# Reviewing a minibinder against Liberibacter integration host factor subunit alpha

The site on Liberibacter integration host factor subunit alpha poses a problem of mixed chemistry. Aromatic and aliphatic side chains spread across its helices and strands, bordered by charged residues and an open strand edge. A binder has to cover the nonpolar surface while offering partners to the polar groups it buries.

Target sequence: MNKALTRADLVKSISKKFDITMKDSSSFVNMVFDEICDSAIRGEKVKISSFATFNVRDKKARIGRDPKSGQSFEITPRRVITFKASNVLKKKIMDAFDKDKLRE

Starting minibinder, 82 residues: SKSPIEVYGEEFEKQFKNGEPVGGYGAMYYLIYLIYEESDPNSKKAKKAKKILDKIVNAIKNDPDGEVEIDLEDIAEVFFEQ

Predicted structure:
């Protein structure tokens, strides 16, 4: 019974949570899947929101060095999507940690 | 009280319902939250989603003015993992 949500399940959930049509929810979900694919291909920087700021960054291949052995090795290139929280979200997350810590 | 991950999801939902723009990457990270919240917690997708969400909320705690870097490959695994 290890069912993960499918793309179709996400469409249903979004439609219900935000009280929008299934068509609009499908467009929302499709946009996300397309953005993941586009970012993997093009690496384009995208949007700023009041919730958080997001960027795509290409991490170039570079030569690392094992400090113990002194040997050089190549760190392979990779792509990351950054997340920087807004001030409102930061405060709420930090407050949640404080309350969670007190309960533990 | 609500966990940091729950607070993350609720704030997104609040802002989206209020008409705030979210952008494609904001929506993407919210879908990662939904996969975590609504999937069987023992599923591979839910475990990967939780790992990303934990990374985000812990990074905010430890360096609130910094950016959190999430590998695109890890994101893709959440959405395309069986």
């Amino acid at each position: 019974m290890n069912k993960a949500l499918t793309r179709a399940d996400l469409v249903k959930s979004i439609s219900k949570k935000f009280d929008i049509t299934m068509k609009d929810s499908s467009s929302f979900v499709n946009m996300v899947f397309d953005e993941i694919c586009d970012s993997a291909i093009r690496g384009e920087k995208v949007k700023i929101s009041s919730f958080a700021t997001f960027n795509v960054r290409d991490k170039k291949a570079r030569i690392g060095r094992d400090p113990k052995s002194g040997q050089s090795f190549e760190i392979t290139p990779r792509r990351v999507i950054t997340f920087k929280a807004s001030n409102v979200l930061k405060k709420k997350i930090m407050d949640a940690f404080d309350k969670d810590k007190l309960r533990e | 009280s609500k966990s940091p991950i729950e607070v993350y999801g609720e704030e997104f939902e609040k802002q989206f319902k209020n008409g705030e723009p979210v952008g494609g990457y904001g929506a993407m990270y919210y879908l990662i939250y939904l996969i975590y919240e609504e999937s069987d917690p023992n599923s591979k997708k839910a475990k990967k989603a939780k790992k990303i969400l934990d990374k985000i909320v812990n990074a905010i705690k430890n360096d609130p003015d910094g950016e959190v870097e999430i590998d695109l490959e890890d994101i893709a695994e959440v959405f395309f993992e069986q």

All structures and binding outcomes here are computed estimates, presumably reasonable but never measured.

## Trial 1: V22N, Y30W and V57S

Together, V22N, Y30W and V57S reduced predicted binding. Binder Tyr30 had rested against target Ile14 and Phe18, and binder Val57 against target Ile93 and Phe97, while the binder's Val22 had no consistent partner. The variant could not be placed reliably, so crowding by tryptophan and lost nonpolar cover with serine were only possibilities. The starting sequence remained the working design.

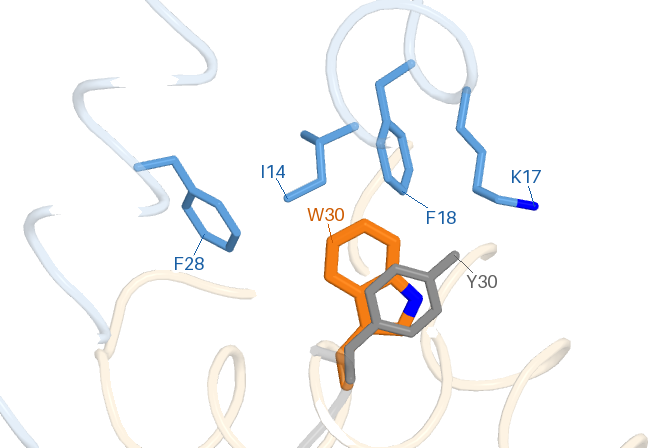
Y30W near target Ile14, Phe18 and Phe28, with the old side chain gray, the new one orange and target residues blue. These views use one predicted model apiece and draw its polar contacts as dashes; the text goes by what most predictions agree on, which may be fewer bonds.

## Trial 2: K61E and F79V

Predicted affinity fell sharply with K61E and F79V. Binder Lys61 had lain against target Phe97, and binder Phe79 had covered target Val32, Phe33 and Ile36. Both replacements offered less hydrocarbon, a plausible cost, although no dependable complex emerged to show it.

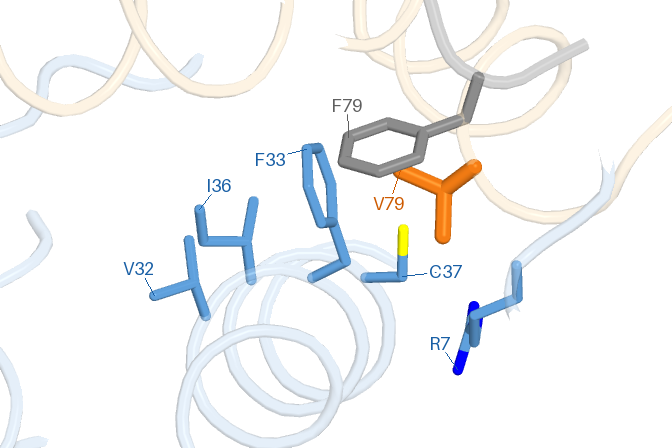
F79V beside target Val32, Phe33 and Ile36.

## Trial 3: K14E and E67N

K14E with E67N gave weaker predicted binding. The first edit removed a positive charge near target Lys92. The second neutralized binder Glu67, a strand residue that had formed a salt bridge with target Arg57 and a hydrogen bond with target Asn55. That loss may have outweighed any relief of repulsion, but the variant's placement was uncertain.

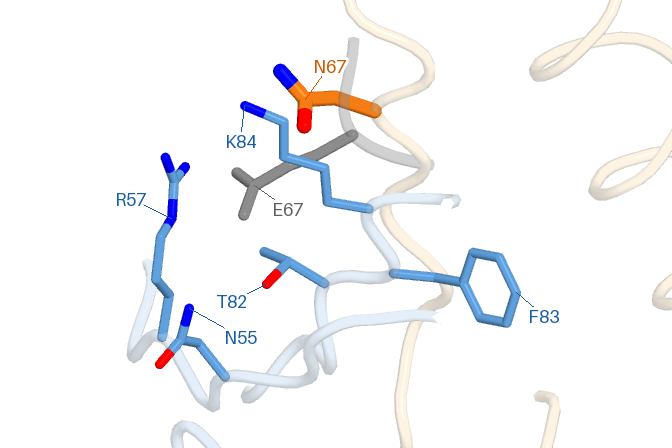
E67N among target Asn55, Arg57, Thr82 and Lys84.

## Trial 4: K45R and E69Q

Predicted affinity was lower after K45R and E69Q. Binder Lys45 had touched target Ala4, and binder Glu69 had paired with target Lys59. Arginine keeps its predecessor's charge, whereas glutamine cannot form a salt bridge, but without a trustworthy structure this explanation stayed tentative.

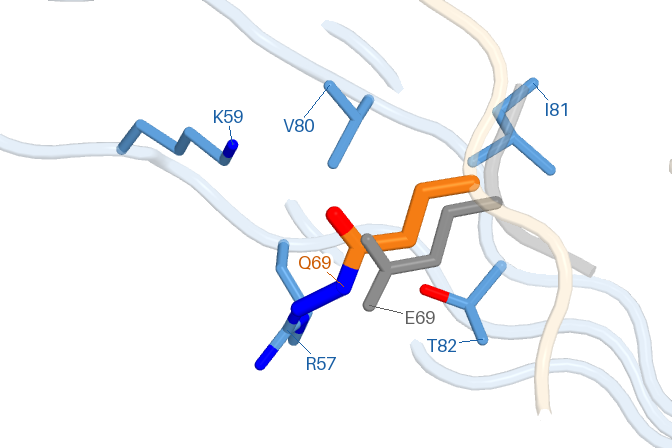
E69Q near target Arg57, Lys59 and Val80.

## Trial 5: Y8K and N42Y

The pair Y8K and N42Y greatly reduced predicted binding. Tyr8, on the binder's first helix, had nestled among target Phe51, Phe83 and Leu89, while binder Asn42 only grazed target Asn2. Burying a charge in that nonpolar cluster would probably be costly, though the new contacts could not be established.

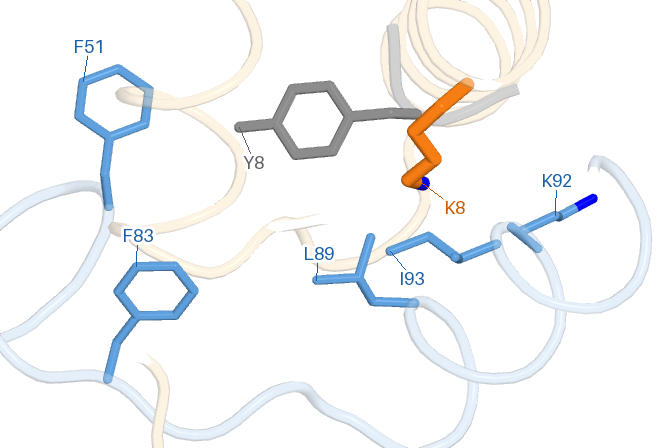
Y8K with target Phe51, Phe83 and Leu89.

## Trial 6: A27F and S43T

A27F and S43T improved predicted binding. On the binder's second helix, Ala27 had reached only target Phe28, whereas phenylalanine also met target Ile14, Val29 and Val32. In the following loop, binder Thr43 touched target Lys3 and Ala4, where serine had touched Asn2 and Ala4. Filling spare hydrophobic space was a likely explanation, although neither edit was tested alone. Both entered the working design.

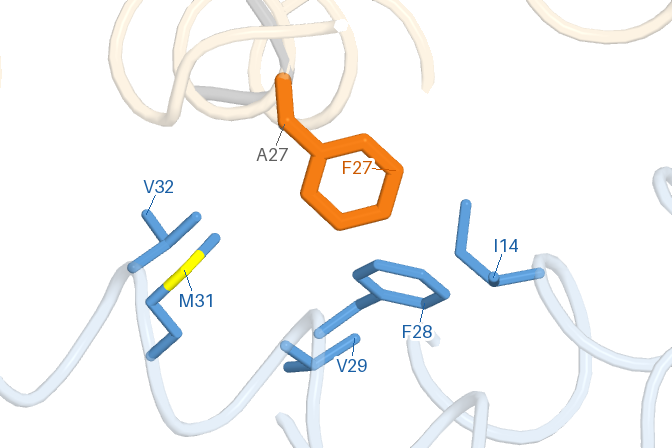
A27F among target Ile14, Phe28, Val29 and Val32.

## Trial 7: I70Y and L72E

With I70Y and L72E, predicted binding was much weaker. Binder Ile70 and Leu72 had made backbone hydrogen bonds to target Ile81 and Arg79, respectively. Such bonds need no particular side chain, but added bulk or charge may have disturbed the packing that aligned the strands. The variant had no reliable binding position and was dropped.

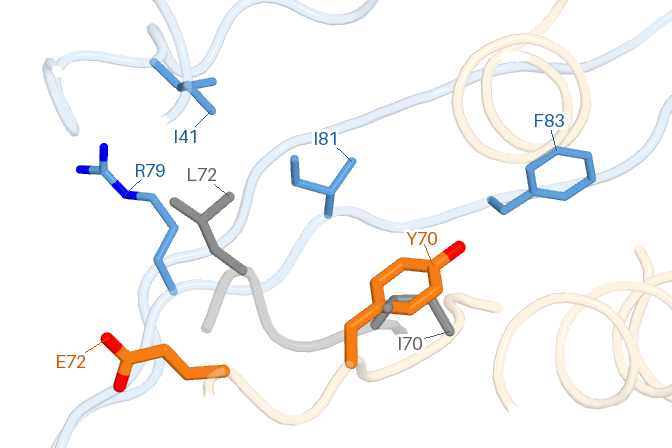
I70Y and L72E laid onto the earlier design's pose, near target Ile41, Arg79, Ile81 and Phe83.

## Trial 8: P4Y and F79V

Combining P4Y and F79V decreased predicted affinity steeply. Binder Tyr4 kept proline's contact with target Phe97 but lost Ala96. Binder Val79 still met target Phe33 and Ile36 but no longer reached Val32. Both variants containing F79V had now fared badly, suggesting a need for the larger ring, though each carried another edit.

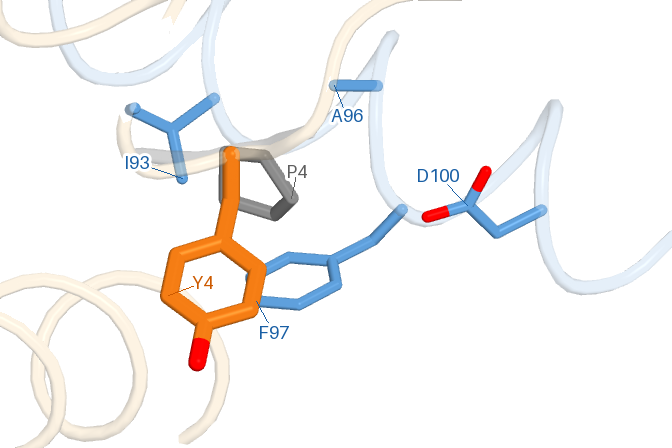
P4Y beside target Ile93, Ala96 and Phe97.

## Trial 9: E67D and A76L

E67D and A76L lowered predicted affinity. The shorter acid at binder position 67 formed its salt bridge with target Lys84 instead of Arg57, while binder Leu76 only skimmed the target. Farther away, binder Tyr8, Glu11 and Phe12 lost contact with target Phe51 as binder Phe16 gained it. Conserving the charge had not been enough to conserve the interface.

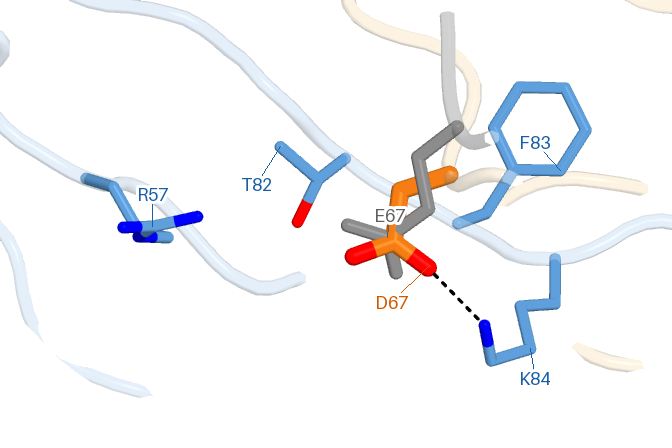
E67D near target Arg57, Thr82 and Lys84.

## Trial 10: S1Q and F80I

Predicted binding weakened with S1Q and F80I. Binder Gln1 gained contact with target Arg103, including a hydrogen bond from its own backbone. However, binder Ile80 kept none of phenylalanine's packing against target Phe33, Ile36 and Cys37. A polar contact at the chain end apparently could not repay the lost hydrophobic cover.

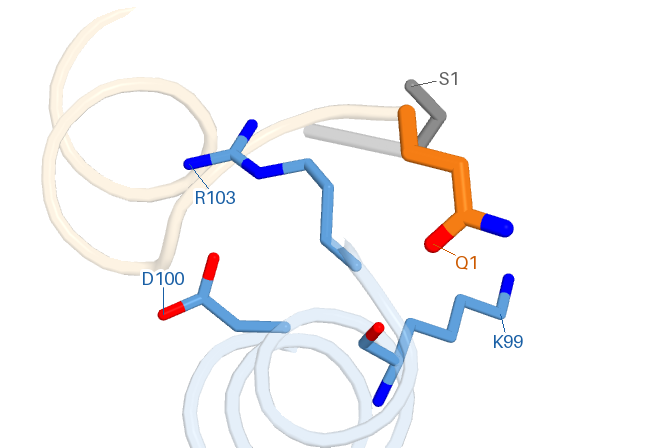
S1Q with target Lys99, Asp100 and Arg103.

## Trial 11: Y25L and F27A

Y25L and F27A together made predicted affinity far lower. Binder Leu25 retained tyrosine's contacts with target Val46, Phe54, Val56 and Ile81, adding Glu35 and Asn55. Binder Ala27 again reached only target Phe28. The contacts pointed to the missing phenyl ring as the likelier cause, and the working design kept Tyr25 and Phe27.

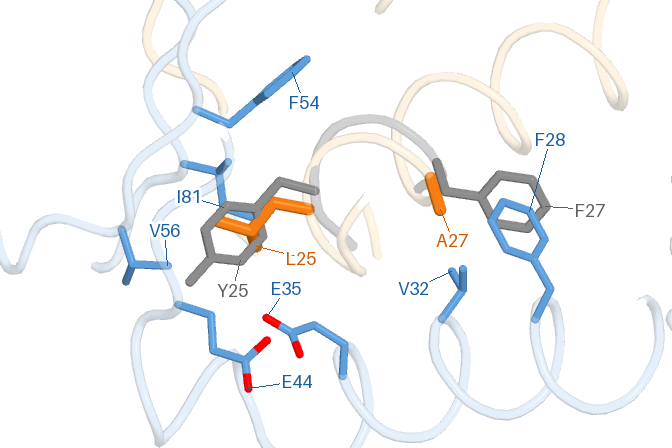
Y25L and F27A among target Phe28, Val32, Phe54, Val56 and Ile81.

## Trial 12: E20G, Y25H and Y29E

E20G, Y25H and Y29E caused a large drop in predicted binding. Both binder tyrosines had lain on the target's sheet around Phe54 and Ile81, whereas binder Glu20 had scarcely touched the target. No convincing complex was obtained, but histidine and especially glutamate would be expected to suit that oily face poorly.

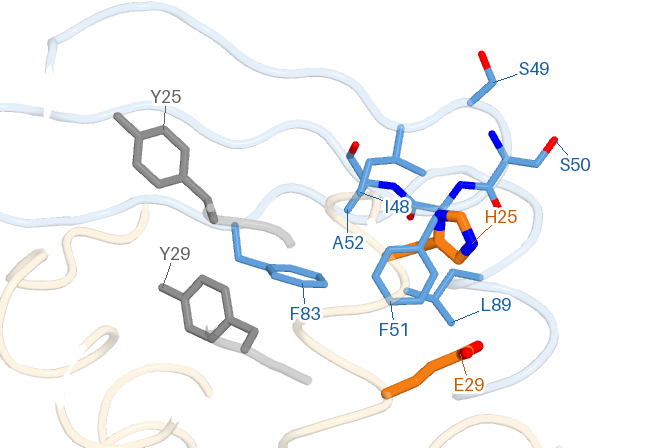
Y25H and Y29E superimposed on the earlier design's pose, with target Ile48, Phe51 and Phe83.

## Trial 13: Y30F, S39E and T43S

Predicted binding was far weaker with Y30F, S39E and T43S. Binder Phe30 still covered target Ile14 and Phe18, and binder Glu39 kept a hydrogen bond to the backbone of target Leu5. However, binder positions 39 and 43 both lost target Ala4, and binder Glu38 lost its salt bridge to target Lys17. The loop may have loosened, though these changes only partly explained so large a decline.

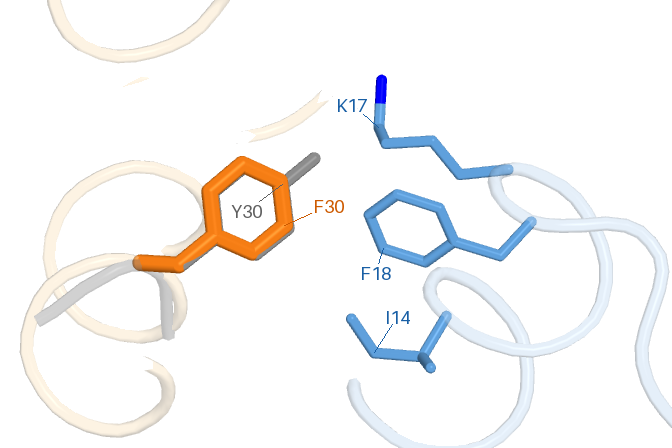
Y30F beside target Ile14, Lys17 and Phe18.

## Trial 14: F16I, G24S and Y25L

Predicted affinity increased greatly with F16I, G24S and Y25L. Binder Ser24 made a hydrogen bond to target Glu35, which glycine had only brushed. Binder Leu25 preserved the sheet contacts and added target Ile41 and Asn55, while binder Ile16 kept target Phe18 but gave up Phe28.

Y25L had also appeared in trial 11, so its effect was either masked there or dependent on its neighbours. No single edit could be credited, and all three joined the working design.

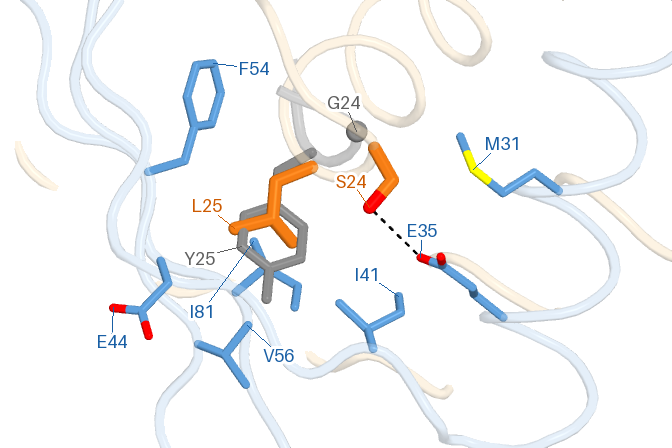
G24S and Y25L near target Glu35, Ile41, Phe54 and Val56.

## Trial 15: Q15K and Y29F

Q15K and Y29F strengthened predicted binding. Binder Lys15 kept glutamine's contacts with target Ile48 and Phe51, added Ser50 and hydrogen-bonded to the Ser49 backbone. Lysine's long hydrocarbon stem and polar tip plausibly suited this mixed surface. Binder Phe29 stayed on target Phe54 and Ile81, despite losing contact with Phe83 and the hydrogen bond to the Ile81 backbone. Both edits were carried forward.

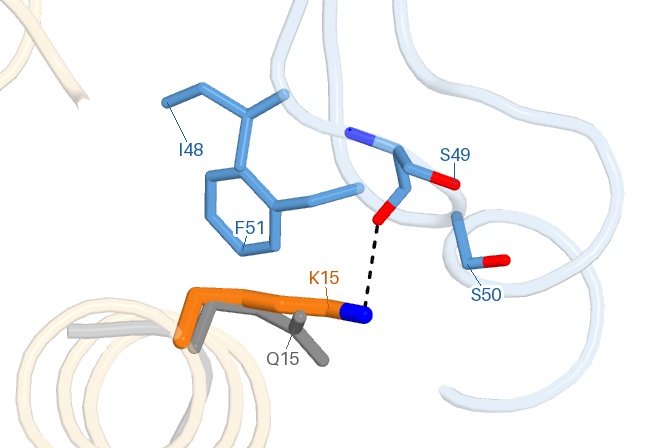
Q15K alongside target Ile48, Ser49, Ser50 and Phe51.

## Trial 16: Y8K, Y30L and A76L

Y8K, Y30L and A76L sharply reduced predicted binding. Binder Tyr8 had contacted target Phe51 and Phe83, binder Tyr30 had covered target Ile14 and Phe18, and binder Ala76 had been peripheral. The new arrangement was uncertain. As in trial 5, the result fitted a penalty for placing lysine among aromatic rings without proving it.

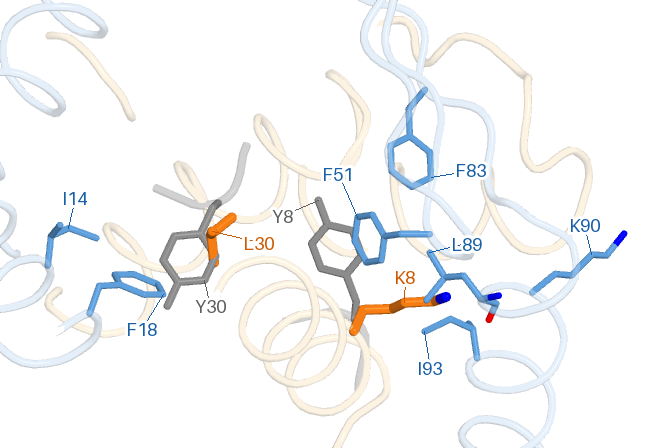
Y8K and Y30L overlaid on the earlier design's pose, with target Ile14, Phe18, Phe51 and Phe83.

## Trial 17: I16W and F29Y

After I16W and F29Y, predicted affinity was much lower. Binder Trp16 reached target Phe28 as well as Phe18, but binder Tyr29 held no lasting contact, and binder Phe12 lost target Phe54. Tyrosine had packed at position 29 in earlier designs, so the bulky tryptophan or the altered surroundings may have displaced it. Neither edit was kept.

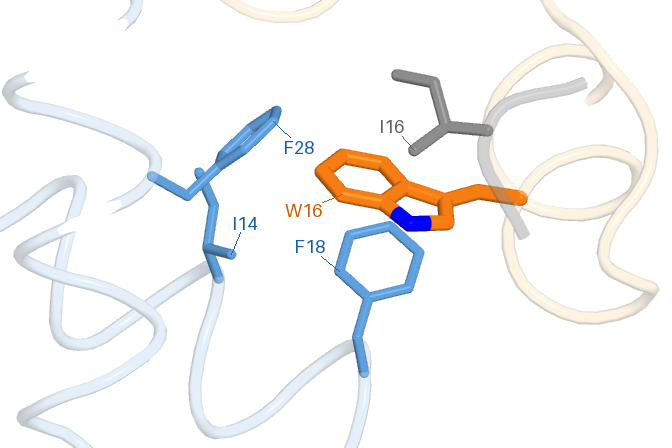
I16W near target Ile14, Phe18 and Phe28.

## The final design: Q15K, F16I, G24S, Y25L, A27F, Y29F and S43T

The working design from trial 15 was the best overall, with a confidently modelled interface and far stronger predicted binding than the start.

Final sequence: SKSPIEVYGEEFEKKIKNGEPVGSLGFMFYLIYLIYEESDPNTKKAKKAKKILDKIVNAIKNDPDGEVEIDLEDIAEVFFEQ

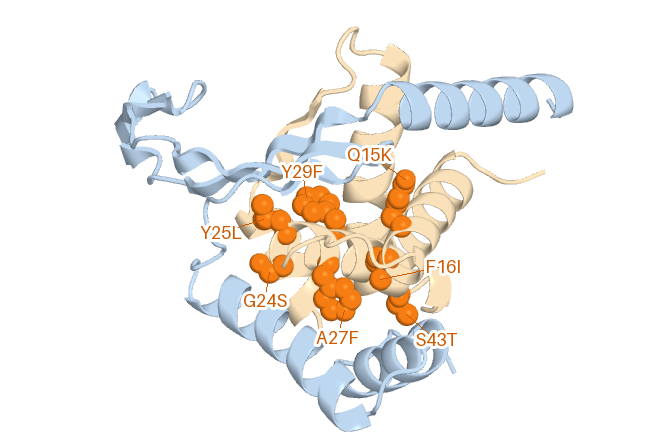
The final complex, with the target pale blue, the binder pale orange and side chains that differ from the start as orange spheres.

## What this target wants from a binder

The predictions favored a hydrophobic second helix on the binder: Phe27 against target Ile14, Phe28, Val29 and Val32, with Leu25 and Phe29 on the sheet around target Phe54 and Ile81. Binder aromatics Tyr8, Tyr30, Phe79 and Phe80 extended that cover. Bulk did not help everywhere, since the best design had isoleucine at binder position 16.

Around this core, the favored design paired binder Ser24 with target Glu35 and binder Lys15 with the backbone of target Ser49, and set small polar binder residues Ser39 and Thr43 against the target's N-terminal segment. The binder's strand ran along target Ile81 and Phe83, with acidic residues facing target Arg57, Lys59 and Arg78.

Because edits always came in groups, these preferences remain inferences. The predictions argued against shrinking binder Phe27, Phe79 or Phe80, putting charge at binder positions 8, 29 or 72, and neutralizing the acids on the binder's strand.